Design review of a nanobody against a Pam3 gp18 domain protein

The surface this nanobody covers is made of the target's N-terminal stretch and two loops near its C-terminus, with the strand residues beside them. The target is a cyanophage baseplate Pam3 plug gp18 domain-containing protein from Desulfosporosinus, possibly a single domain of it. All structures and binding changes here are computed, and none has been checked by experiment.

Target sequence: MKIIPLTSAPYQSLTTTIPVDGKNLKLKLGISYNSAANYWTMSITDPSTSNLILDNIPLLTGGYPAADLLGQFKYLGLGSATIVNVGNSVMDSPDSTNLGTDFLLAWGDTIG

Starting nanobody: EVQLVESGGGLVQAGGSLRLSCVASGIILGLRPMAWYRQPPGNERDWVATIGLKKILYADSVKGRFTVSRDNAKNTLYLQMNSLEPEDTATYYCWDLRSRIWGQGTLVTVSS

Predicted complex (target, then binder):
């Protein structure tokens, strides 16, 4: 499992390598804040081809059971990802100020 | 200004234990998520553990062997490292998630 280093910048992009299921995936992640709906979204792009793999993945916490942001996309072999509340917020998801501090994106091996 | 000072690193044989300390100034450590990272020689910094306000998270490679804790009266973060392996050899850093400040690091060398 790896913590993806995000900030609360309303648009951000990073390329990172994630160990998933015994291999290293190199992915370009686009992170943006939807101020009208008050939640964050993520896109996943293959950095070698610039092909978009997934778009509009909402960054929501898991309640019970913990939500796998990629759960319906297991056929893509991207592993599993979750938003974890490590702060004191009572919200189910990061607001515009606390992504990367109180709410962390965790990514790892495929669950299930 | 925020300062984080790590200590407690050293040379230890495989199977041994060390306790690292990170003394903070300029912040109240108990009011915010804190993390430990490590940088093996010639490699990138890797996430080790995060101590949040509600949750504690560990990298899979250290889970069950390492314990993160804090002493709020001393404004100090700890990393108890048990069952050390040569792969744990790295410079260990504490990290304040909100200010994005690193400490200067403390070297841990595990000999076989």
């Amino acid at each position: 499992m790896k913590i993806i280093p995000l900030t609360s910048a309303p648009y951000q992009s990073l390329t990172t390598t994630i160990p998933v299921d015994g291999k290293n995936l190199k992915l370009k992640l686009g992170i943006s804040y939807n101020s009208a709906a008050n939640y964050w979204t993520m896109s996943i792009t293959d950095p070698s081809t610039s092909n978009l793999i997934l778009d509009n993945i909402p960054l929501l916490t898991g309640g019970y059971p913990a939500a796998d942001l990629l759960g319906q996309f297991k056929y893509l072999g991207l592993g599993s990802a979750t938003i974890v509340n490590v702060g004191n917020s009572v919200m189910d998801s990061p607001d515009s100020t606390n992504l990367g501090t109180d709410f962390l994106l965790a990514w790892g091996d495929t669950i299930g | 200004e925020v300062q984080l000072v790590e200590s407690g690193g050293g040379l230890v044989q495989a199977g041994g234990s060390l306790r690292l300390s990170c003394v903070a100034s300029g912040i109240i450590l108990g009011l915010r998520p804190m993390a430990w990272y490590r940088q093996p020689p010639g490699n990138e910094r890797d996430w080790v553990a995060t101590i949040g306000l509600k949750k504690i998270l560990y990298a899979d490679s250290v889970k069950g062997r390492f314990t993160v804790s804090r002493d709020n009266a001393k404004n100090t973060l700890y990393l108890q490292m048990n069952s050390l392996e040569p792969e744990d050899t790295a410079t260990y850093y504490c990290w304040d998630l909100r200010s994005r400040i690193w400490g200067q690091g403390t070297l841990v060398t595990v000999s076989s």

Numbering runs sequentially along each chain, not by an antibody scheme. At the start, the binder's CDR2 lies along target Val84 and Val86 to Asn88, its CDR3 meets Leu6, Thr101, Asp102 and Leu104, and its framework Trp47 covers Met1 and Ile3. Every substitution is made in the binder, on the best design so far, called the baseline.

Mutant 1. With tryptophan in place of Thr50 and glutamine in place of Leu53, the predicted grip loosens sharply. In CDR2, Thr50 grazes target Val86 and Leu104, while Leu53 lies against Gly87 and Asn88 and shares a backbone hydrogen bond with Val86. The mutant cannot be placed reliably. Crowding by tryptophan or the loss of a nonpolar side chain could explain this.

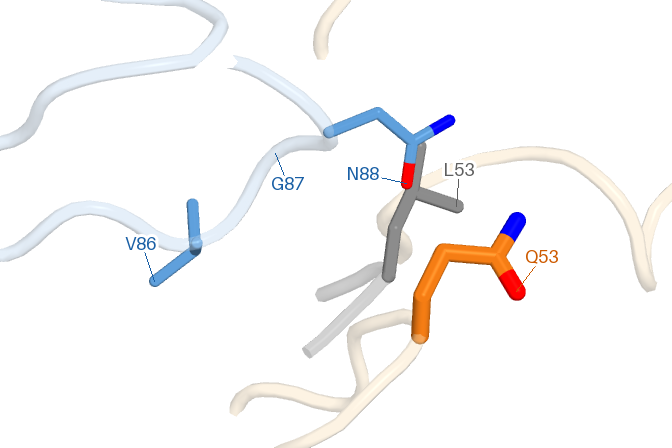
Glutamine in place of Leu53 near target Val86, Gly87 and Asn88, with the old side chain gray, the new one orange and the target blue. Dashes in these pictures mark polar contacts in a single prediction; the text goes by what most predictions agree on, which may be fewer bonds.

Mutant 2. This has isoleucine in place of Leu53 and glycine in place of Arg100, and predicted affinity improves. Isoleucine keeps leucine's contacts, while glycine in CDR3 gives up arginine's hydrogen bond to the backbone of target Leu6. That bond appears dispensable, but the contacts do not explain the gain. Both substitutions enter the baseline.

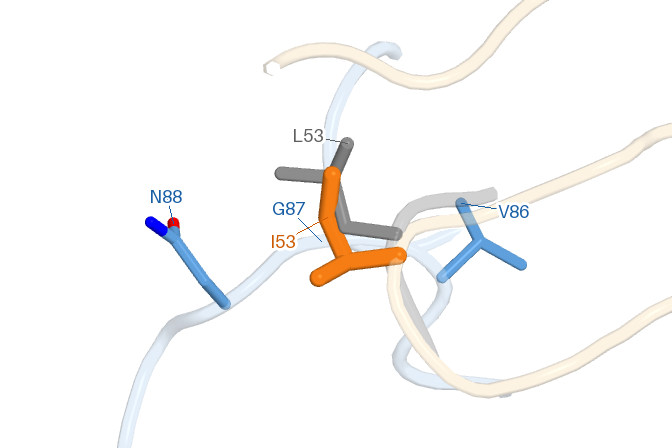
Isoleucine in place of Leu53, beside target Val86, Gly87 and Asn88.

Mutant 3. Serine in place of Pro33 and asparagine in place of Arg98 render the binder far less sticky in the model. Pro33, in CDR1, rests on target Val86, and Arg98, in CDR3, lies against Thr101 and forms a salt bridge with Asp102. No dependable binding geometry emerges. Serine lacks proline's rigid nonpolar ring and asparagine lacks the charge, so either may be responsible.

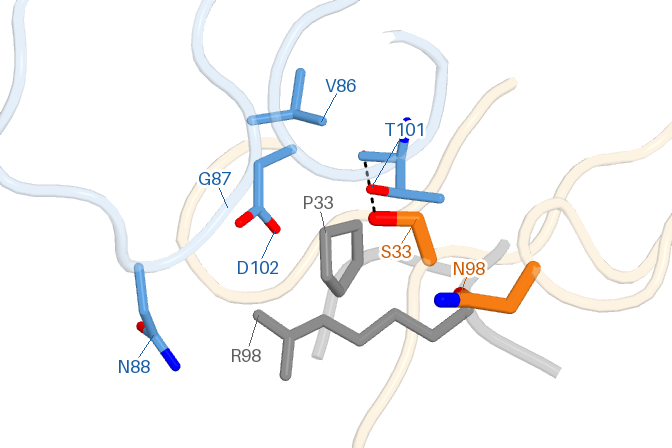
Serine in place of Pro33 and asparagine in place of Arg98, with target Val86 to Asn88, Thr101 and Asp102.

Mutant 4. For valine in place of Thr50 and asparagine in place of Leu97, predicted affinity is badly compromised. The mutant's position on the target is uncertain. Valine is close to threonine in shape, so suspicion falls more on asparagine, which brings a polar amide to where CDR3's Leu97 covers target Thr101 and Leu104.

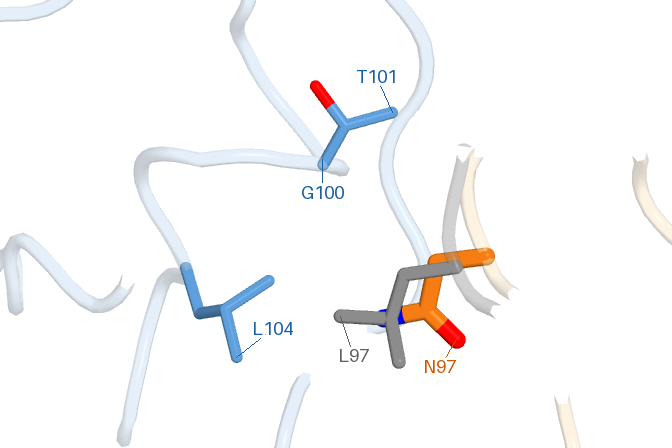
Asparagine in place of Leu97, overlaid on the earlier pose, with target Gly100, Thr101 and Leu104.

Mutant 5. Given tyrosine in place of Pro33 and valine in place of Ile53, the binder is predicted to fall far short of the baseline. It finds no convincing fit. Tyrosine may be too large for proline's space against target Val86, and valine offers less surface to Gly87 and Asn88.

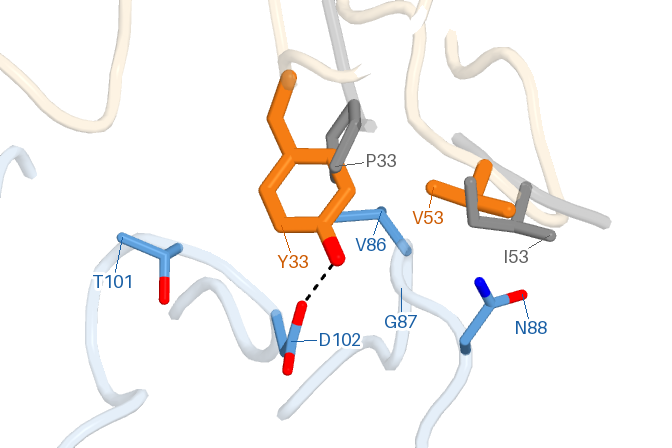
Tyrosine in place of Pro33 and valine in place of Ile53, with target Val86 to Asn88, Thr101 and Asp102.

Mutant 6. With alanine in place of Thr50 and tyrosine in place of Leu57, computed affinity is much lower. Leu57, in CDR2, makes a hydrophobic contact with target Val84, and Thr50 brushes Val86 and Leu104. The complex is no longer well defined, perhaps because shrinking one side chain and enlarging the other spoils the fit to this nonpolar patch.

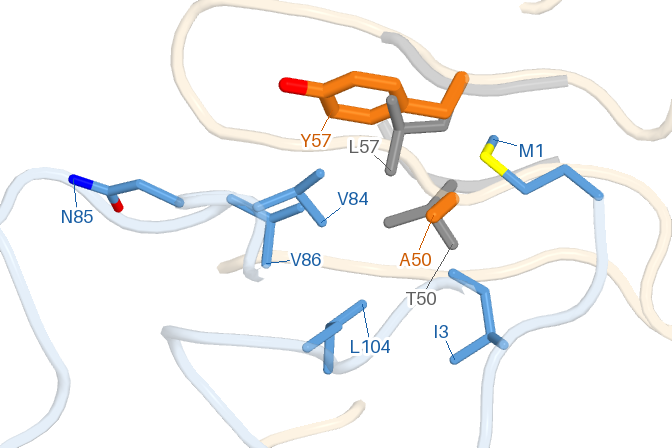
Alanine in place of Thr50 and tyrosine in place of Leu57, with target Met1, Ile3, Val84 to Val86 and Leu104.

Mutant 7. Lysine in place of Leu31 and proline in place of Leu97 tighten the predicted grip greatly. Position 31, in CDR1, has no lasting contact before or after. Proline sits against target Gly100 and Thr101, where leucine reached Thr101 and Leu104.

The binder also shifts. Its Pro33 moves from target Val86 to Thr101, its Ile53 leaves Asn88 and its Leu57 leaves Val84. Framework Tyr37 now hydrogen bonds to the backbone of target Ile3 and leans on Pro5. Proline's compact, rigid ring plausibly allows this seating, although lysine's share is not isolated. Both substitutions are carried forward.

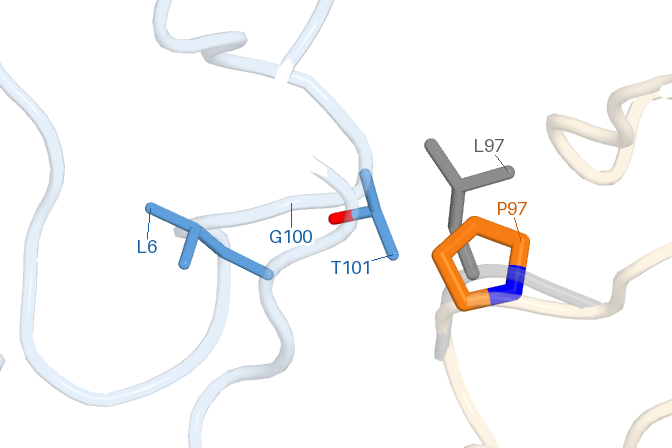
Proline in place of Leu97, with the old binder overlaid on the new pose, near target Leu6, Gly100 and Thr101.

Mutant 8. Here glutamate is in place of Pro33 and valine in place of Leu57, and predicted affinity worsens greatly. The baseline residues touch target Thr101 and Val86 respectively, but the mutant has no trustworthy placement. Glutamate could bring an unwelcome negative charge near target Asp102, and valine may be too short to reach Val86.

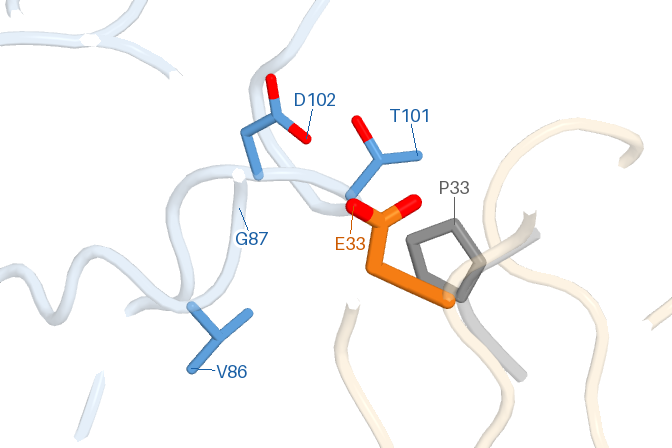
Glutamate in place of Pro33, with target Val86, Gly87, Thr101 and Asp102.

Mutant 9. Threonine in place of Ile53 and lysine in place of Trp95 make the modelled binder much less sticky. Threonine keeps the backbone bond to target Val86 and adds hydrogen bonds with Gly87 and Asn88. Lysine, however, loses the contact that CDR3's tryptophan makes with target Pro5 and Thr7.

The binder's Tyr37 also lets go of Ile3 and Pro5, its Pro33 returns to Val86, and its Asp60 regains a starting hydrogen bond to the backbone of target Met1. The added polar bonds seem unable to replace aromatic cover of Pro5.

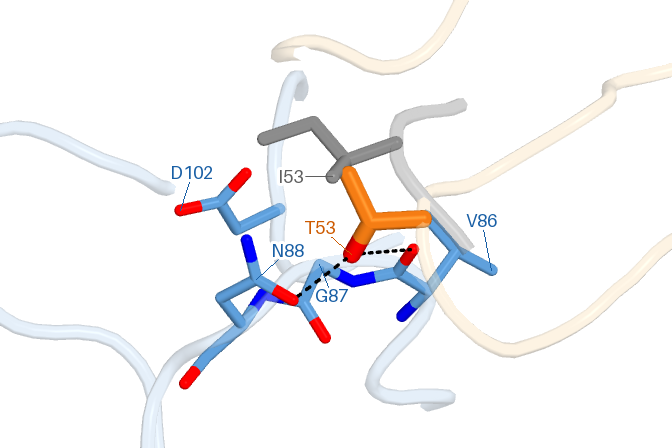
Threonine in place of Ile53, with target Val86 to Asn88 and Asp102.

Mutant 10. With tyrosine in place of Leu57 and tryptophan in place of Pro97, predicted affinity is severely compromised. The model cannot settle on a complex. Both substitutions put large rings where smaller side chains fit, against target Val86 and against Gly100 and Thr101, so crowding is a reasonable guess.

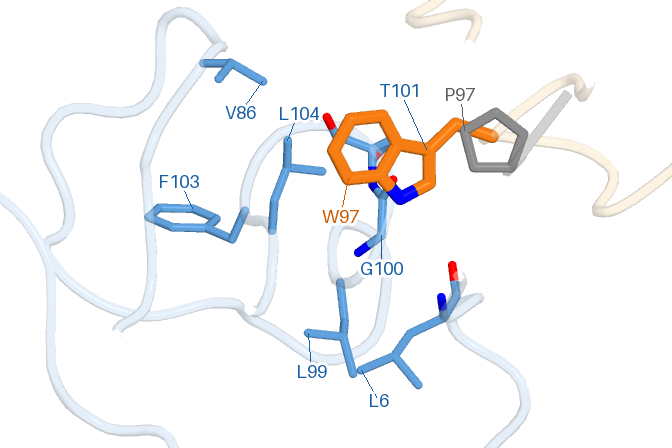
Tryptophan in place of Pro97, overlaid on the earlier pose, with target Leu6, Val86, Leu99 to Thr101, Phe103 and Leu104.

Mutant 11. Carrying leucine in place of Ile53 and threonine in place of Lys54, the binder is predicted to outperform the baseline. Leucine touches target Asn88 as well as Gly87. Threonine keeps lysine's contacts with Val86 to Asn88 and adds hydrogen bonds to the backbone of Val86 and Gly87, while the binder's Lys55 gains one to the backbone of Asn85. A short hydroxyl side chain seems well suited to this exposed main chain. The pair joins the baseline.

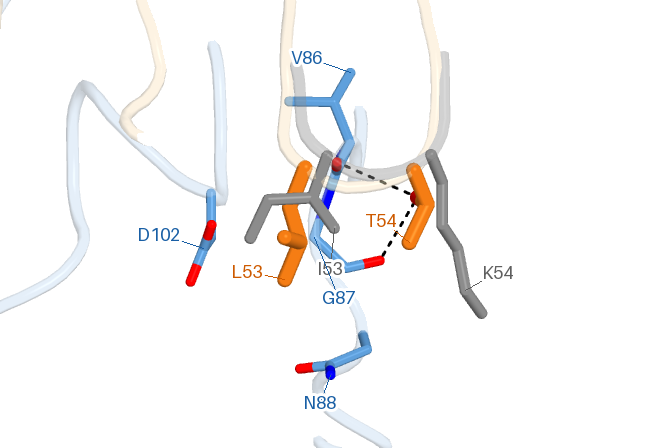
Leucine in place of Ile53 and threonine in place of Lys54, with target Val86 to Asn88 and Asp102.

Mutant 12. With alanine in place of Leu57 and proline in place of the binder's Gly100, expected affinity is far lower. No reliable arrangement is found. Alanine removes most of the side chain that meets target Val86, and proline may distort CDR3 where glycine just skims Thr7.

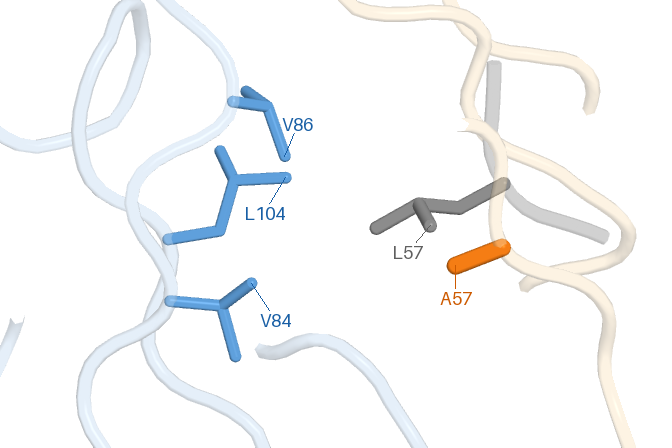
Alanine in place of Leu57, with target Val84, Val86 and Leu104.

Mutant 13. Leucine in place of Pro97 and histidine in place of the binder's Gly100 loosen the predicted grip markedly. Histidine makes fuller contact with target Thr7, but leucine keeps only Thr101 and misses the target's Gly100. The binder's Tyr37 comes off Ile3 and Pro5, and its Glu44 off Thr16, although Asp60 again bonds to Met1. Local gains apparently count for less than the framework's seating.

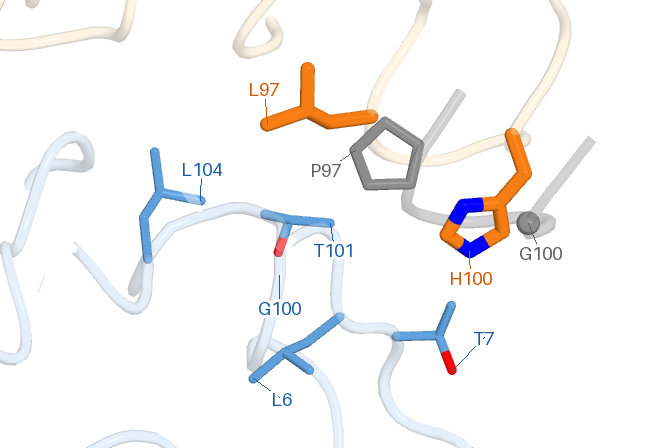
Leucine in place of Pro97 and histidine in place of binder Gly100, with target Leu6, Thr7, Gly100, Thr101 and Leu104.

Mutant 14. This has phenylalanine in place of Leu53 and leucine in place of the binder's Gly100, and computed affinity worsens sharply. Both positions keep their contacts, so the local picture explains little. Elsewhere the changes of mutant 9 recur: the binder's Tyr37 detaches, Pro33 goes back to target Val86 and Asp60 bonds to Met1. Added bulk at either site may tilt the binder.

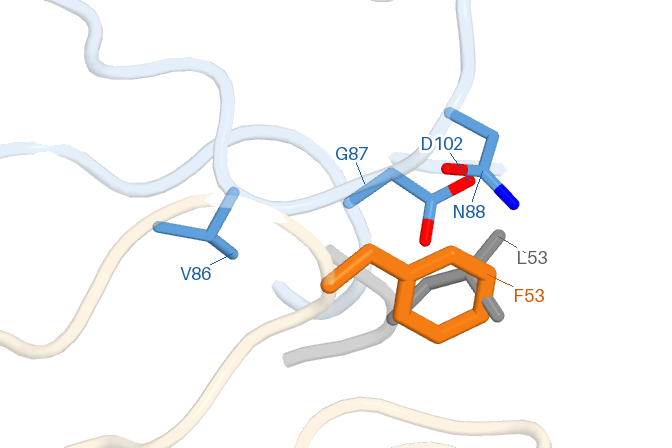
Phenylalanine in place of Leu53, with target Val86 to Asn88 and Asp102.

Mutant 15. Tyrosine in place of both Leu53 and Lys55 leaves the binder far less sticky by prediction. Tyr53 preserves leucine's contacts. Tyr55 only grazes target Val84 and Asn85, losing lysine's hydrogen bond to Asn85 and its contact with Val86. The binder's Tyr37, Pro33 and Asp60 change as in mutant 14, and its Arg98 recovers the salt bridge to target Asp102, which evidently does not compensate.

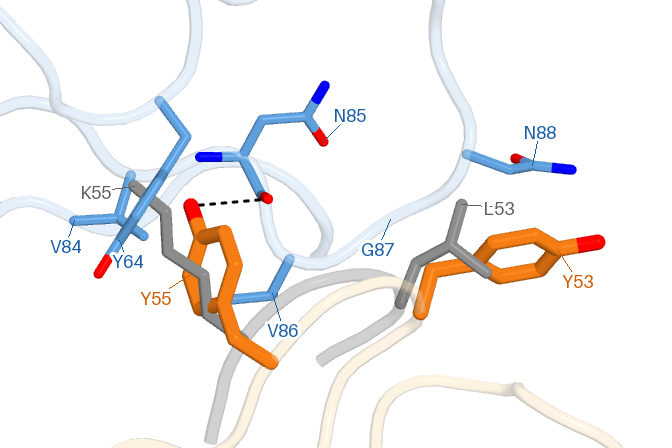
Tyrosine in place of Leu53 and Lys55, with the old binder overlaid on the new pose, near target Tyr64 and Val84 to Asn88.

Mutant 16. For lysine in place of Thr54 and threonine in place of Arg98, predicted affinity is compromised. Position 98 only brushes target Thr101 either way. Lysine forfeits threonine's extra hydrogen bonds to Val86 and Gly87. The binder's Leu53 leaves Gly87, and its Lys55 trades the bond to Asn85 for a backbone pairing with Val86. With mutant 11, this suggests that Thr54 helps, though neither tests it alone.

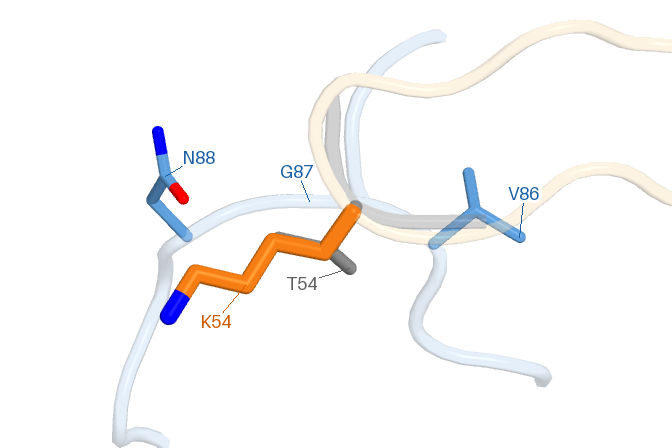
Lysine in place of Thr54, beside target Val86, Gly87 and Asn88.

Mutant 17. With lysine in place of Arg32 and leucine in place of Pro97, the binder is predicted to underperform the baseline by a wide margin. Its placement is unresolved. Arg32, in CDR1, has no lasting target contact and lysine keeps its charge, so losing proline's fit against target Gly100 and Thr101 is the likelier cause.

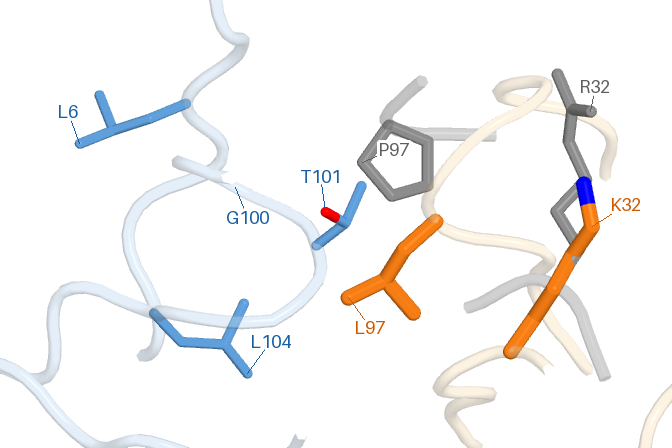
Lysine in place of Arg32 and leucine in place of Pro97, with target Leu6, Gly100, Thr101 and Leu104.

Mutant 18. With aspartate in place of Lys55 and leucine in place of Pro97, modelled affinity is much lower. Aspartate loses lysine's hold on target Asn85 and Val86, making only glancing contact with Val84 and Asn85. Leucine returns to Thr101 and Leu104, and the binder shifts toward its starting arrangement, with the same outlying changes as in mutant 15. This largely reverses mutant 7 and supports the idea that proline sets the seating.

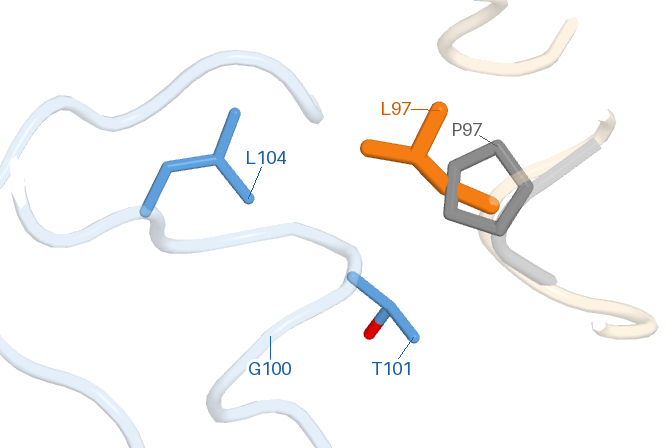
Leucine in place of Pro97, with the old binder overlaid on the new pose, near target Gly100, Thr101 and Leu104.

The best design is mutant 11, with a confidently modelled interface and far better predicted binding than the start. It has lysine in place of Leu31, threonine in place of Lys54, proline in place of Leu97 and glycine in place of Arg100.

Final nanobody: EVQLVESGGGLVQAGGSLRLSCVASGIILGKRPMAWYRQPPGNERDWVATIGLTKILYADSVKGRFTVSRDNAKNTLYLQMNSLEPEDTATYYCWDPRSGIWGQGTLVTVSS

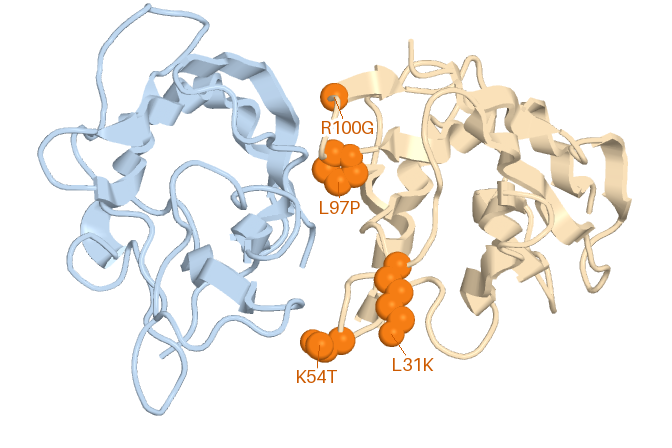
The whole final complex, with the target pale blue, the binder pale orange and side chains that differ from the start as orange spheres.

The predictions favor a binder that lays aromatic side chains along the target's N-terminal stretch. Trp47 covers target Met1 to Ile3, while Tyr37, Trp95 and Trp102 gather around Pro5. The binder's Asp46 forms a salt bridge with target Lys2, and its Glu44 hydrogen bonds to Thr17. Of these binder residues, only Trp95 is varied here.

At target Gly100 and Thr101, the predictions favor compact rings, namely the binder's Pro97 and Pro33. Along target Asn85 to Asn88, they favor backbone pairing with CDR2, supported by leucine or isoleucine at 53, a hydroxyl at 54 and lysine at 55. The binder's Leu57 and Thr50 suit target Val86 and Leu104, and glycine appears sufficient at binder position 100.

They disfavor aromatic bulk at binder positions 33, 50, 53, 55, 57 and 97, shortening Leu57, removing Trp95 and restoring leucine at 97. Because substitutions come in pairs, these single-position preferences remain inferences. The most consistent warning is Tyr37 leaving target Ile3 and Pro5: each time it does, predicted binding falls steeply, whatever hydrogen bond or salt bridge is gained elsewhere.